Q: The target is an HTH hxlR-type domain-containing protein from Eubacteriales.

Target sequence: MKPQTTMTEGFKLIHDIFRLRWIPEIISTIGEGYHGYNEILSQIDFLSNTELNRKLKVLLERNVIDKKESEGYYLNEFGEDLHHIFKHFSDMSDKYLT

Starting nanobody, numbered sequentially: EVQLVESGGGLVQAGESLRLSCAASGSLRRYSLIGWYRQPPGKQREGVAAILLFDDLYYAESVKGRFAISKANAKNTVYLQMNSLRPEDTAVYYCKVKRGVESYWGQGTQVTVSS

This is the structural model for those sequences.
Amino acid sequence: MKPQTTMTEGFKLIHDIFRLRWIPEIISTIGEGYHGYNEILSQIDFLSNTELNRKLKVLLERNVIDKKESEGYYLNEFGEDLHHIFKHFSDMSDKYLT
Amino acid sequence: EVQLVESGGGLVQAGESLRLSCAASGSLRRYSLIGWYRQPPGKQREGVAAILLFDDLYYAESVKGRFAISKANAKNTVYLQMNSLRPEDTAVYYCKVKRGVESYWGQGTQVTVSS
Repeated sequence: MKPQTTMTEGFKLIHDIFRLRWIPEIISTIGEGYHGYNEILSQIDFLSNTELNRKLKVLLERNVIDKKESEGYYLNEFGEDLHHIFKHFSDMSDKYLT
Repeated sequence: EVQLVESGGGLVQAGESLRLSCAASGSLRRYSLIGWYRQPPGKQREGVAAILLFDDLYYAESVKGRFAISKANAKNTVYLQMNSLRPEDTAVYYCKVKRGVESYWGQGTQVTVSS
């Protein structure tokens, strides 16, 4: 009987998102309370409008964020889990990359 | 928090070079962005060059081919090599590191390029 969920499948799901440029920064910025397009753009140095538009589309298609009309972009449950993982990466870097 | 100290600024003639240094009080490996910014007289601060996550390098169009950013993790120091300087490069240069949404700035070093 094959496992229904394996580390390989979970790893691939997360890796396919993490490997895209700007995605960790955008998720973290939204998770820290910056929901408007211009707020997100201003918080991430050197990010262009073209890249932000493209990456917001990817995040919407992957069900990481939702857009609330007139309110902006919010992390859904999957997005919150990804943000939590990024926070753990920061803790690991503090511990192992001094 | 981290302290950043820039050095290497000064008065130079157009066409000359300068190398700026930014010494950090702690490990540069903690930051997802390490960069140089400048504020020309009477203008807003602008990005010049950065080392991003995965060591991607970004340069403002006005400095591409003339400036080079680098770092030495063992020395907790980031550098900006500025070649072929122009009077338009005159500004206070700041280093910055960023972790998440938190930014930490140095106090700046003046670079003045005379014609």

A: All structures and outcomes here are computed, not measured.

Q: What does isoleucine in place of the binder's Tyr58, in CDR2, do?

A: It outperforms the starting design in silico. Tyrosine lies against the target's Trp22 and Phe46, while isoleucine keeps only Phe46, and the backbone of the neighboring Leu57 gains a hydrogen bond to the target's Arg21. The smaller side chain may let this stretch settle closer. This design becomes the parent, the basis for further replacements.

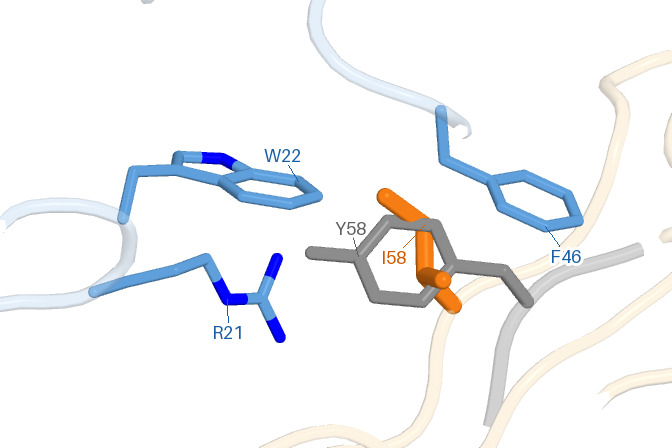
Isoleucine in place of Tyr58 near the target's Arg21, Trp22 and Phe46, with the old side chain gray, the new one orange and target residues blue. Dashes in these pictures mark polar contacts in a single prediction; the text follows the consensus of the predictions, so the two can differ.

Q: And proline in place of Leu52, also in CDR2?

A: The modelled interface deteriorates. Leucine rests on the target's Arg21 and Trp22, whereas proline makes no lasting contact. The binder's Asp55 picks up a salt bridge to Arg21, but Asp56 and Leu57 lose their bonds to it, and Leu53 leaves the target's Pro24. Proline's rigid ring probably reshapes the loop. Leu52 stays.

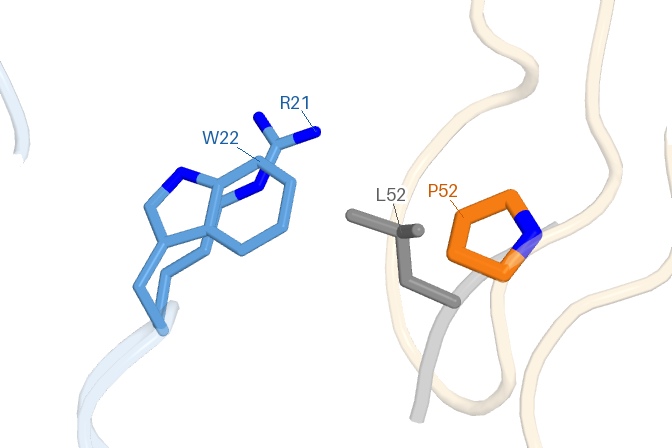
Proline in place of Leu52, with the target's Arg21 and Trp22.

Q: What about tyrosine in place of Arg29 in CDR1, arginine in place of Leu52, and leucine in place of Val101 in CDR3?

A: The calculation favors this set, and it becomes the parent. Tyr29 still touches the target's Leu97, and Leu101 its Glu32 and Tyr34. Arg52 keeps the contacts with Arg21 and Trp22 and adds a salt bridge to the target's Glu25. That bridge may outweigh both the like charge of Arg21 nearby and a lost hydrogen bond from the binder's Arg99 to the target's Ser90 backbone, though no single replacement can take the credit.

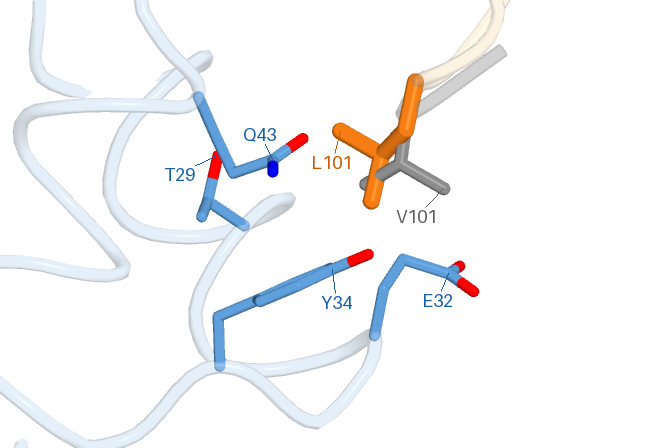
Leucine in place of Val101, with the target's Thr29, Glu32, Tyr34 and Gln43.

Q: How does the design fare with glutamine in place of Arg30 in CDR1 and tyrosines in place of Leu53 and Leu57 in CDR2?

A: It scores below the parent, which is kept. Position 30 only grazes the target either way. Tyr53 hydrogen-bonds to the target's Glu25 but gives up leucine's contact with Pro24, and Tyr57 loses the backbone bond to Arg21. The binder's Ile58 now reaches Arg21, while Leu33 leaves the target's Asp45. The larger rings may fit CDR2's surroundings less well.

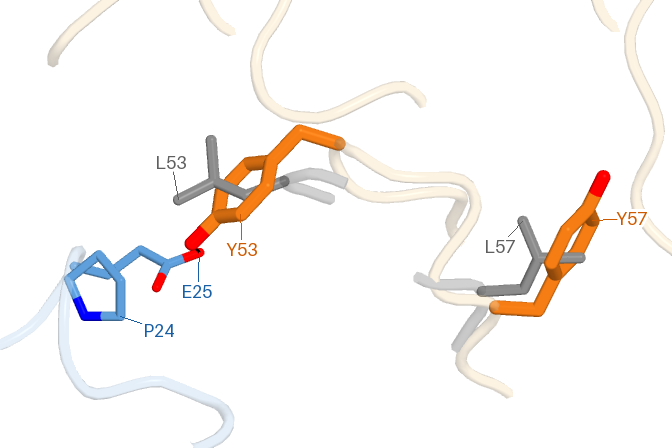
Tyrosines in place of Leu53 and Leu57, with the target's Pro24 and Glu25.

Q: Suppose the binder has phenylalanine in place of Leu33 in CDR1, methionine in place of Ile58, and histidine in place of Lys98 in CDR3?

A: That underperforms badly in silico and is dropped. Phe33 adds contact with the target's Phe46, and Met58 with Arg21, but histidine loses lysine's hydrogen bond to the target's Gln43 backbone. The Leu57 bond to Arg21 also goes, and the binder's framework Tyr37 comes off Phe46. The extra packing apparently does not repay these losses.

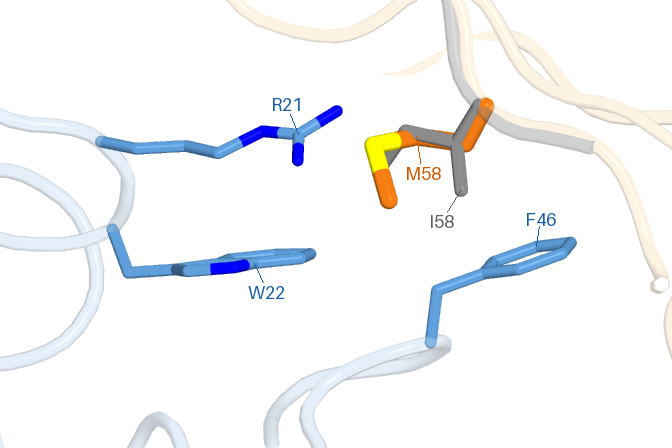
Methionine in place of Ile58, with the target's Arg21, Trp22 and Phe46.

Q: What happens in CDR2 with valine in place of Ala50, leucine in place of Phe54, and glycine in place of Ile58?

A: The modelled interface deteriorates sharply, so none is kept. Valine touches the target's Phe46 as alanine does, and position 54 loses only a faint contact with its Phe18. In the parent, Ile58 lies against both Trp22 and Phe46, while glycine hardly reaches Phe46. Tyr37 again leaves Phe46, and Leu57 loses its bond. Uncovering this aromatic patch is a plausible cause.

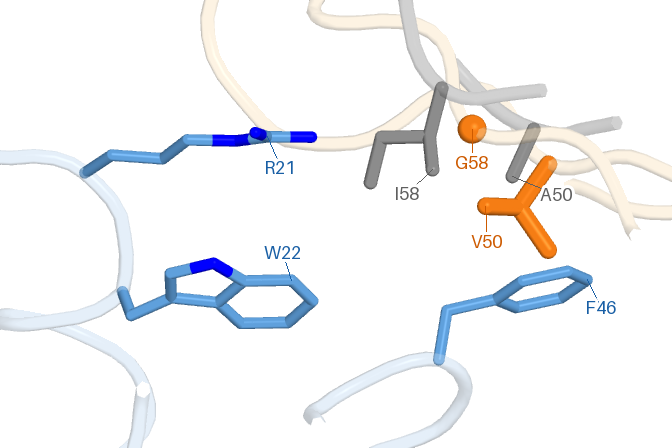
Glycine in place of Ile58 and valine in place of Ala50, with the target's Arg21, Trp22 and Phe46.

Q: What about lysine in place of Asp56 in CDR2, on its own?

A: It is predicted to be very harmful. Aspartate forms a salt bridge with the target's Arg21, and lysine trades it for a hydrogen bond to the target's Arg19 backbone. Leu57 loses its bond to Arg21, and Leu33 its contact with Asp45. Since this replacement comes alone, it is good evidence that the arginine-rich stretch suits an acidic partner. Asp56 stays.

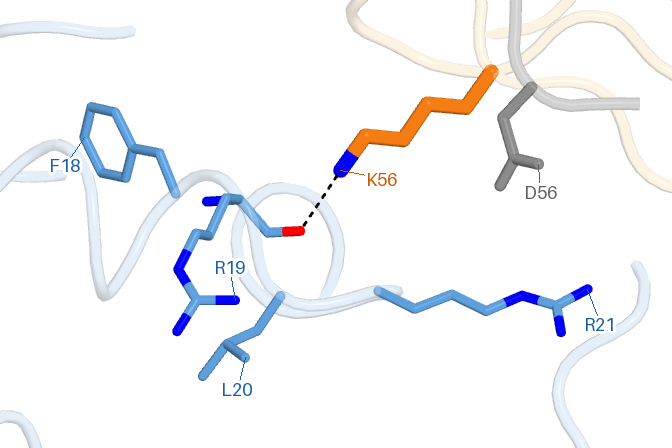
Lysine in place of Asp56, with the target's Phe18, Arg19, Leu20 and Arg21.

Q: And isoleucine in place of the binder's Lys98?

A: The calculation disfavors it. Isoleucine has no side-chain donor for the hydrogen bond to the target's Gln43 backbone, and it only brushes Asp45. In CDR1, Tyr29 and Leu33 also come away from the target's Leu97 and Asp45. Lysine's reach and charged tip seem suited to this polar loop, and it is retained.

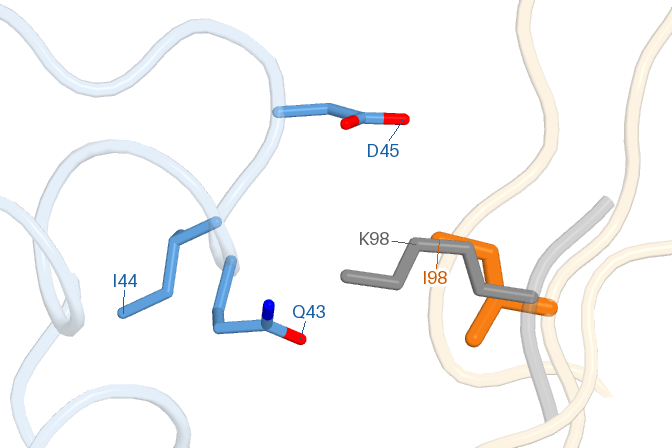
Isoleucine in place of Lys98, with the target's Gln43, Ile44 and Asp45.

Q: What follows from alanine in place of Arg52, arginine in place of Leu53, and glycine in place of Leu57?

A: The design scores far below the parent and is set aside. Alanine loses Arg52's hold on the target's Arg21, Trp22 and Glu25. Arg53 takes over the salt bridge to Glu25 and still touches Pro24, but Gly57 lacks the backbone bond to Arg21, even as Ile58 gains contact there. Supplying the charge from next door is not enough in this combination, perhaps because Arg52 also provides packing.

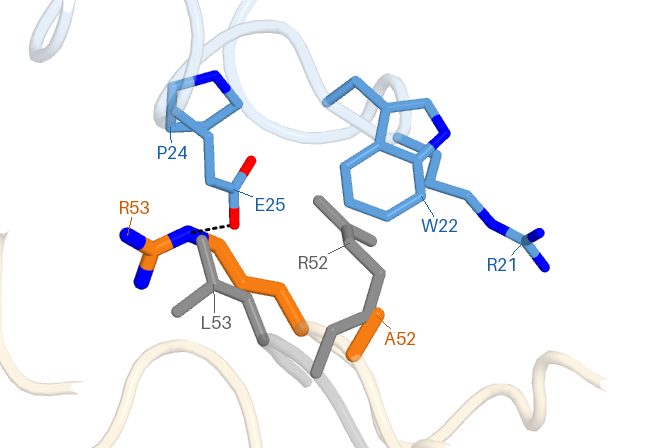
Alanine in place of Arg52 and arginine in place of Leu53, with the target's Arg21, Trp22, Pro24 and Glu25.

Q: How about tyrosine in place of Arg30, phenylalanine in place of Arg52, and tyrosine in place of Ile58?

A: This is strongly disfavored by the calculation, and the parent stands. The binder has no reliable placement, so the new contacts cannot be read. Phenylalanine cannot make Arg52's salt bridge to the target's Glu25, and position 58 reverts to the residue that fared worse in the first round. Either could contribute.

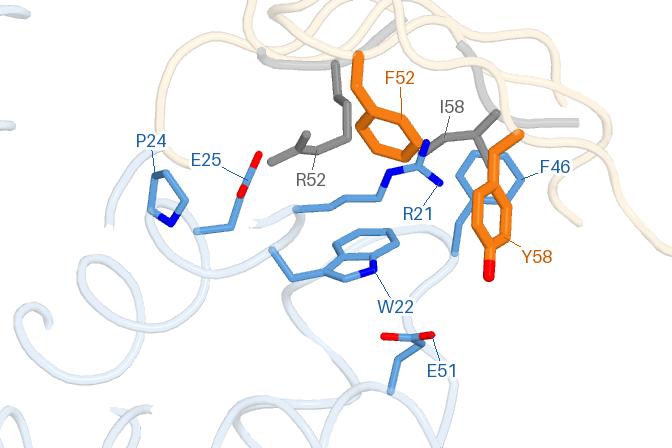
Phenylalanine in place of Arg52 and tyrosine in place of Ile58, with the target's Arg21, Trp22, Glu25 and Phe46.

Q: And tyrosine in place of Asp56, leucine in place of Ile58, and asparagine in place of Lys98?

A: The set underperforms by a wide margin in silico and is discarded. The predicted arrangement is too uncertain to interpret. The replacements remove the acid that pairs with the target's Arg21 and the lysine that reaches its Gln43, both at positions already shown to be sensitive, so leucine at 58 cannot be judged separately.

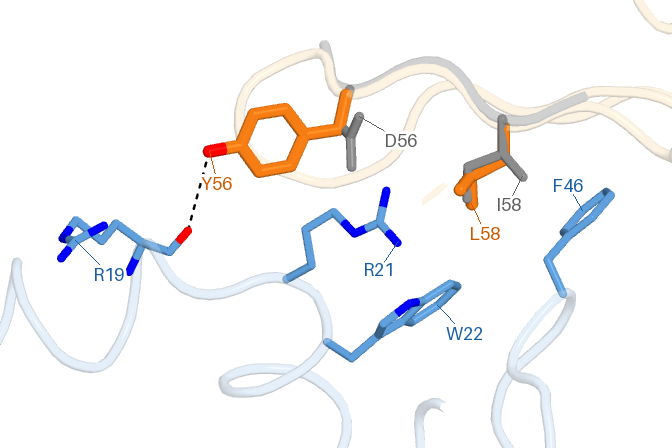
Leucine in place of Ile58 and tyrosine in place of Asp56, with the target's Arg19, Arg21, Trp22 and Phe46.

Q: What comes of valine in place of Tyr29, leucine in place of Arg30, and tyrosine in place of Asp56?

A: Together they are predicted to be harmful and are not carried forward. Val29 loses tyrosine's contact with the target's Leu97, although Leu30 settles against its Asp94 and Thr98, and the binder's Phe54 gains the target's Pro24. Tyr56 merely grazes Arg19, and both the salt bridge and the Leu57 bond to Arg21 disappear. The new packing seems a poor exchange for that pair.

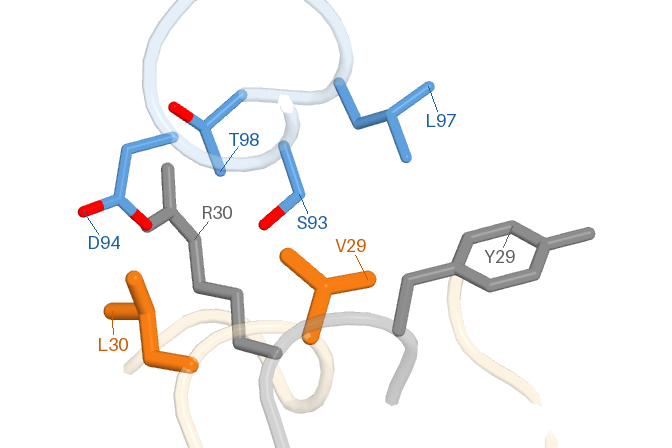
Leucine in place of Arg30 and valine in place of Tyr29, with the target's Ser93, Asp94, Leu97 and Thr98.

Q: What if the binder has leucine in place of Tyr29, phenylalanine in place of Leu33, and aspartate in place of Ile58?

A: It scores well below the parent, which remains. Leu29 scarcely meets the target's Leu97, while Phe33 adds Phe46 to its Asp45 contact. Asp58 forms a salt bridge with Arg21 and keeps Phe46, but it loses Trp22, and the Leu57 bond goes too. A charge beside those aromatic rings may cost more than the bridge returns.

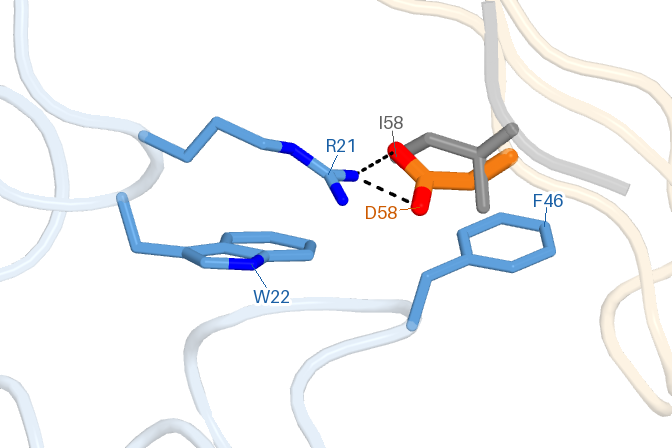
Aspartate in place of Ile58, with the target's Arg21, Trp22 and Phe46.

Q: How do phenylalanine in place of Ala50, tyrosine in place of Leu53, and tyrosine in place of Lys96 in CDR3 fare?

A: The modelled interface deteriorates severely, and all are dropped. No dependable binding arrangement emerges. In the parent, Ala50 sits against the target's Phe46, Leu53 against Pro24 and Glu25, and Lys96 forms a salt bridge with Asp45. Crowding by the rings and loss of that charge are both possible causes.

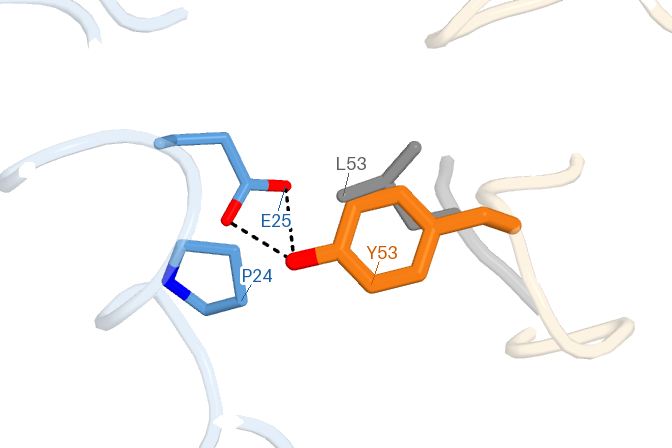
Tyrosine in place of Leu53, with the target's Pro24 and Glu25.

Q: What does isoleucine in place of Leu33 do alone?

A: The calculation strongly disfavors it. Leucine rests against the target's Asp45, whereas isoleucine has no stable contact, and elsewhere the binder's Ile58 gains Arg21. Isoleucine branches closer to the backbone and may fit differently, but the contacts do not fully explain so large an effect. Leu33 stays.

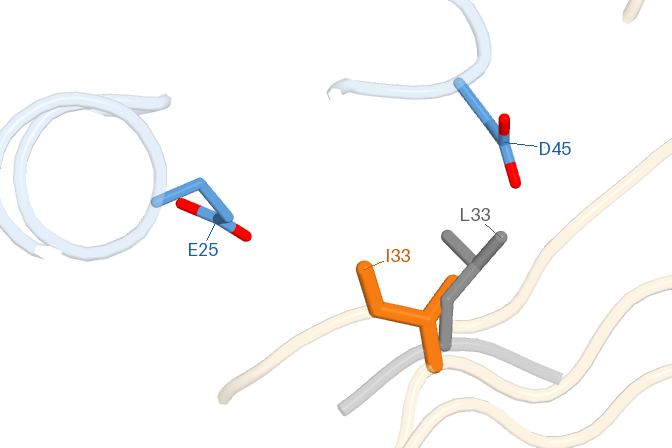
Isoleucine in place of Leu33, with the target's Glu25 and Asp45.

Q: What about arginine in place of Tyr29, glycine in place of Ser32 in CDR1, and tyrosine in place of Ile58?

A: This greatly underperforms the parent in silico and is not kept. Arg29 has only a glancing contact with the target's Leu97, and position 32 has no steady contact before or after. Tyr58 covers Trp22 and Phe46 and hydrogen-bonds to Arg21, but the Leu57 backbone bond is lost, mirroring the first round. New contacts from the binder's Ser27 to the target's Thr98, and from Lys98 to Asp45, do not compensate.

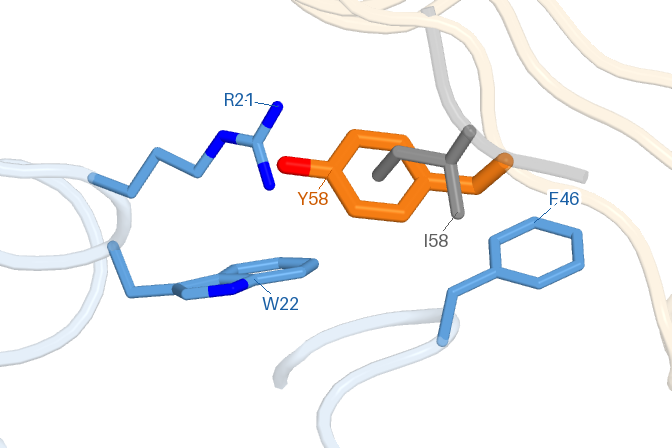
Tyrosine in place of Ile58, with the target's Arg21, Trp22 and Phe46.

Q: And asparagine in place of Ser32, leucine in place of Ile34 in CDR1, and glycine in place of Ser103 in CDR3?

A: The modelled interface improves, making this the parent. None of these binder positions touches the target steadily, before or after. However, Leu53 gains contact with the target's Phe86, and Lys98 adds a salt bridge to Asp45. The replacements may act indirectly by adjusting the loops, and their separate shares are unknown.

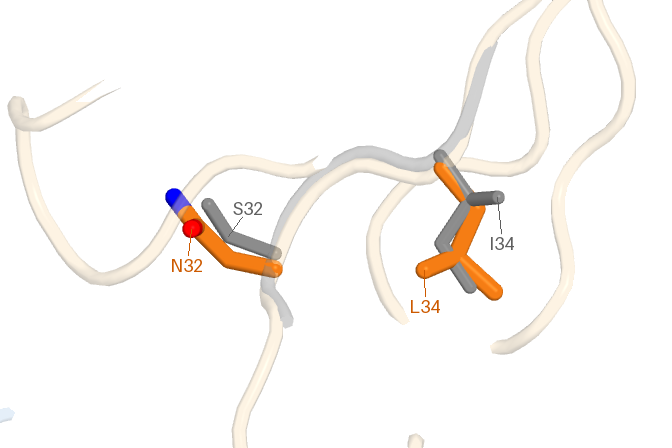
Asparagine in place of Ser32 and leucine in place of Ile34, with no target residue close enough to draw.

Q: What happens with asparagines in place of Leu53 and Asp56, and methionine in place of Leu101?

A: The design scores below the parent and is left behind. Asn53 hydrogen-bonds to the target's Glu25 but loses the nonpolar contacts with Pro24 and Phe86. Neutral Asn56 no longer holds Arg21, and the Leu57 bond and the bridge from Lys98 to Asp45 vanish too. Met101 adds the target's Thr29 to Glu32 and Tyr34, apparently too little to offset this.

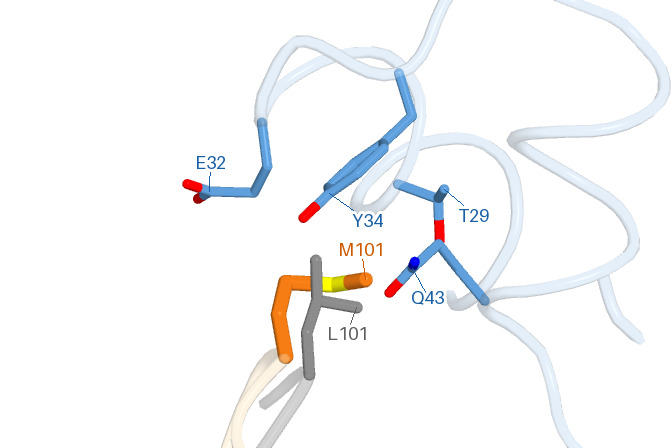
Methionine in place of Leu101, with the target's Thr29, Glu32, Tyr34 and Gln43.

Q: Which design is best overall?

A: The one from round 17, which scores far above the start and has a confidently predicted interface. Its new residues are Tyr29, Asn32, Leu34, Arg52, Ile58, Leu101 and Gly103.

Final sequence: EVQLVESGGGLVQAGESLRLSCAASGSLYRYNLLGWYRQPPGKQREGVAAIRLFDDLIYAESVKGRFAISKANAKNTVYLQMNSLRPEDTAVYYCKVKRGLEGYWGQGTQVTVSS

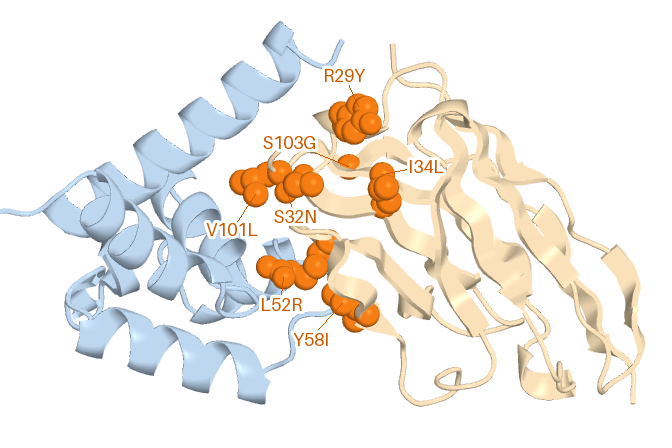
The final complex, with the target pale blue, the binder pale orange and side chains that differ from the start as orange spheres.

Q: What does this target want from a binder?

A: The predictions favor a CDR2 that combines charge pairing with nonpolar packing. The binder's Asp56 and the Leu57 backbone hold the target's Arg21, while Arg52 lies along Arg21 and Trp22 and pairs with Glu25. Isoleucine at 58 and a small residue at 50 suit the patch formed by Trp22 and Phe46, and leucine at 53 suits Pro24 and Phe86.

Around the target's Asp45, they favor lysines at binder positions 96 and 98, supported by Tyr37 and Leu33. The binder's Tyr29 covers the target's Leu97, and Leu101 its Glu32 and Tyr34, though neither preference is tested alone.

They disfavor proline at 52, lysine at 56, isoleucine at 33 or 98, and tyrosine at 58, each compared singly. Combinations that remove the acid at 56 or add rings to CDR2 also fare poorly, and new contacts that come at the expense of the bonds to Arg21 are best avoided.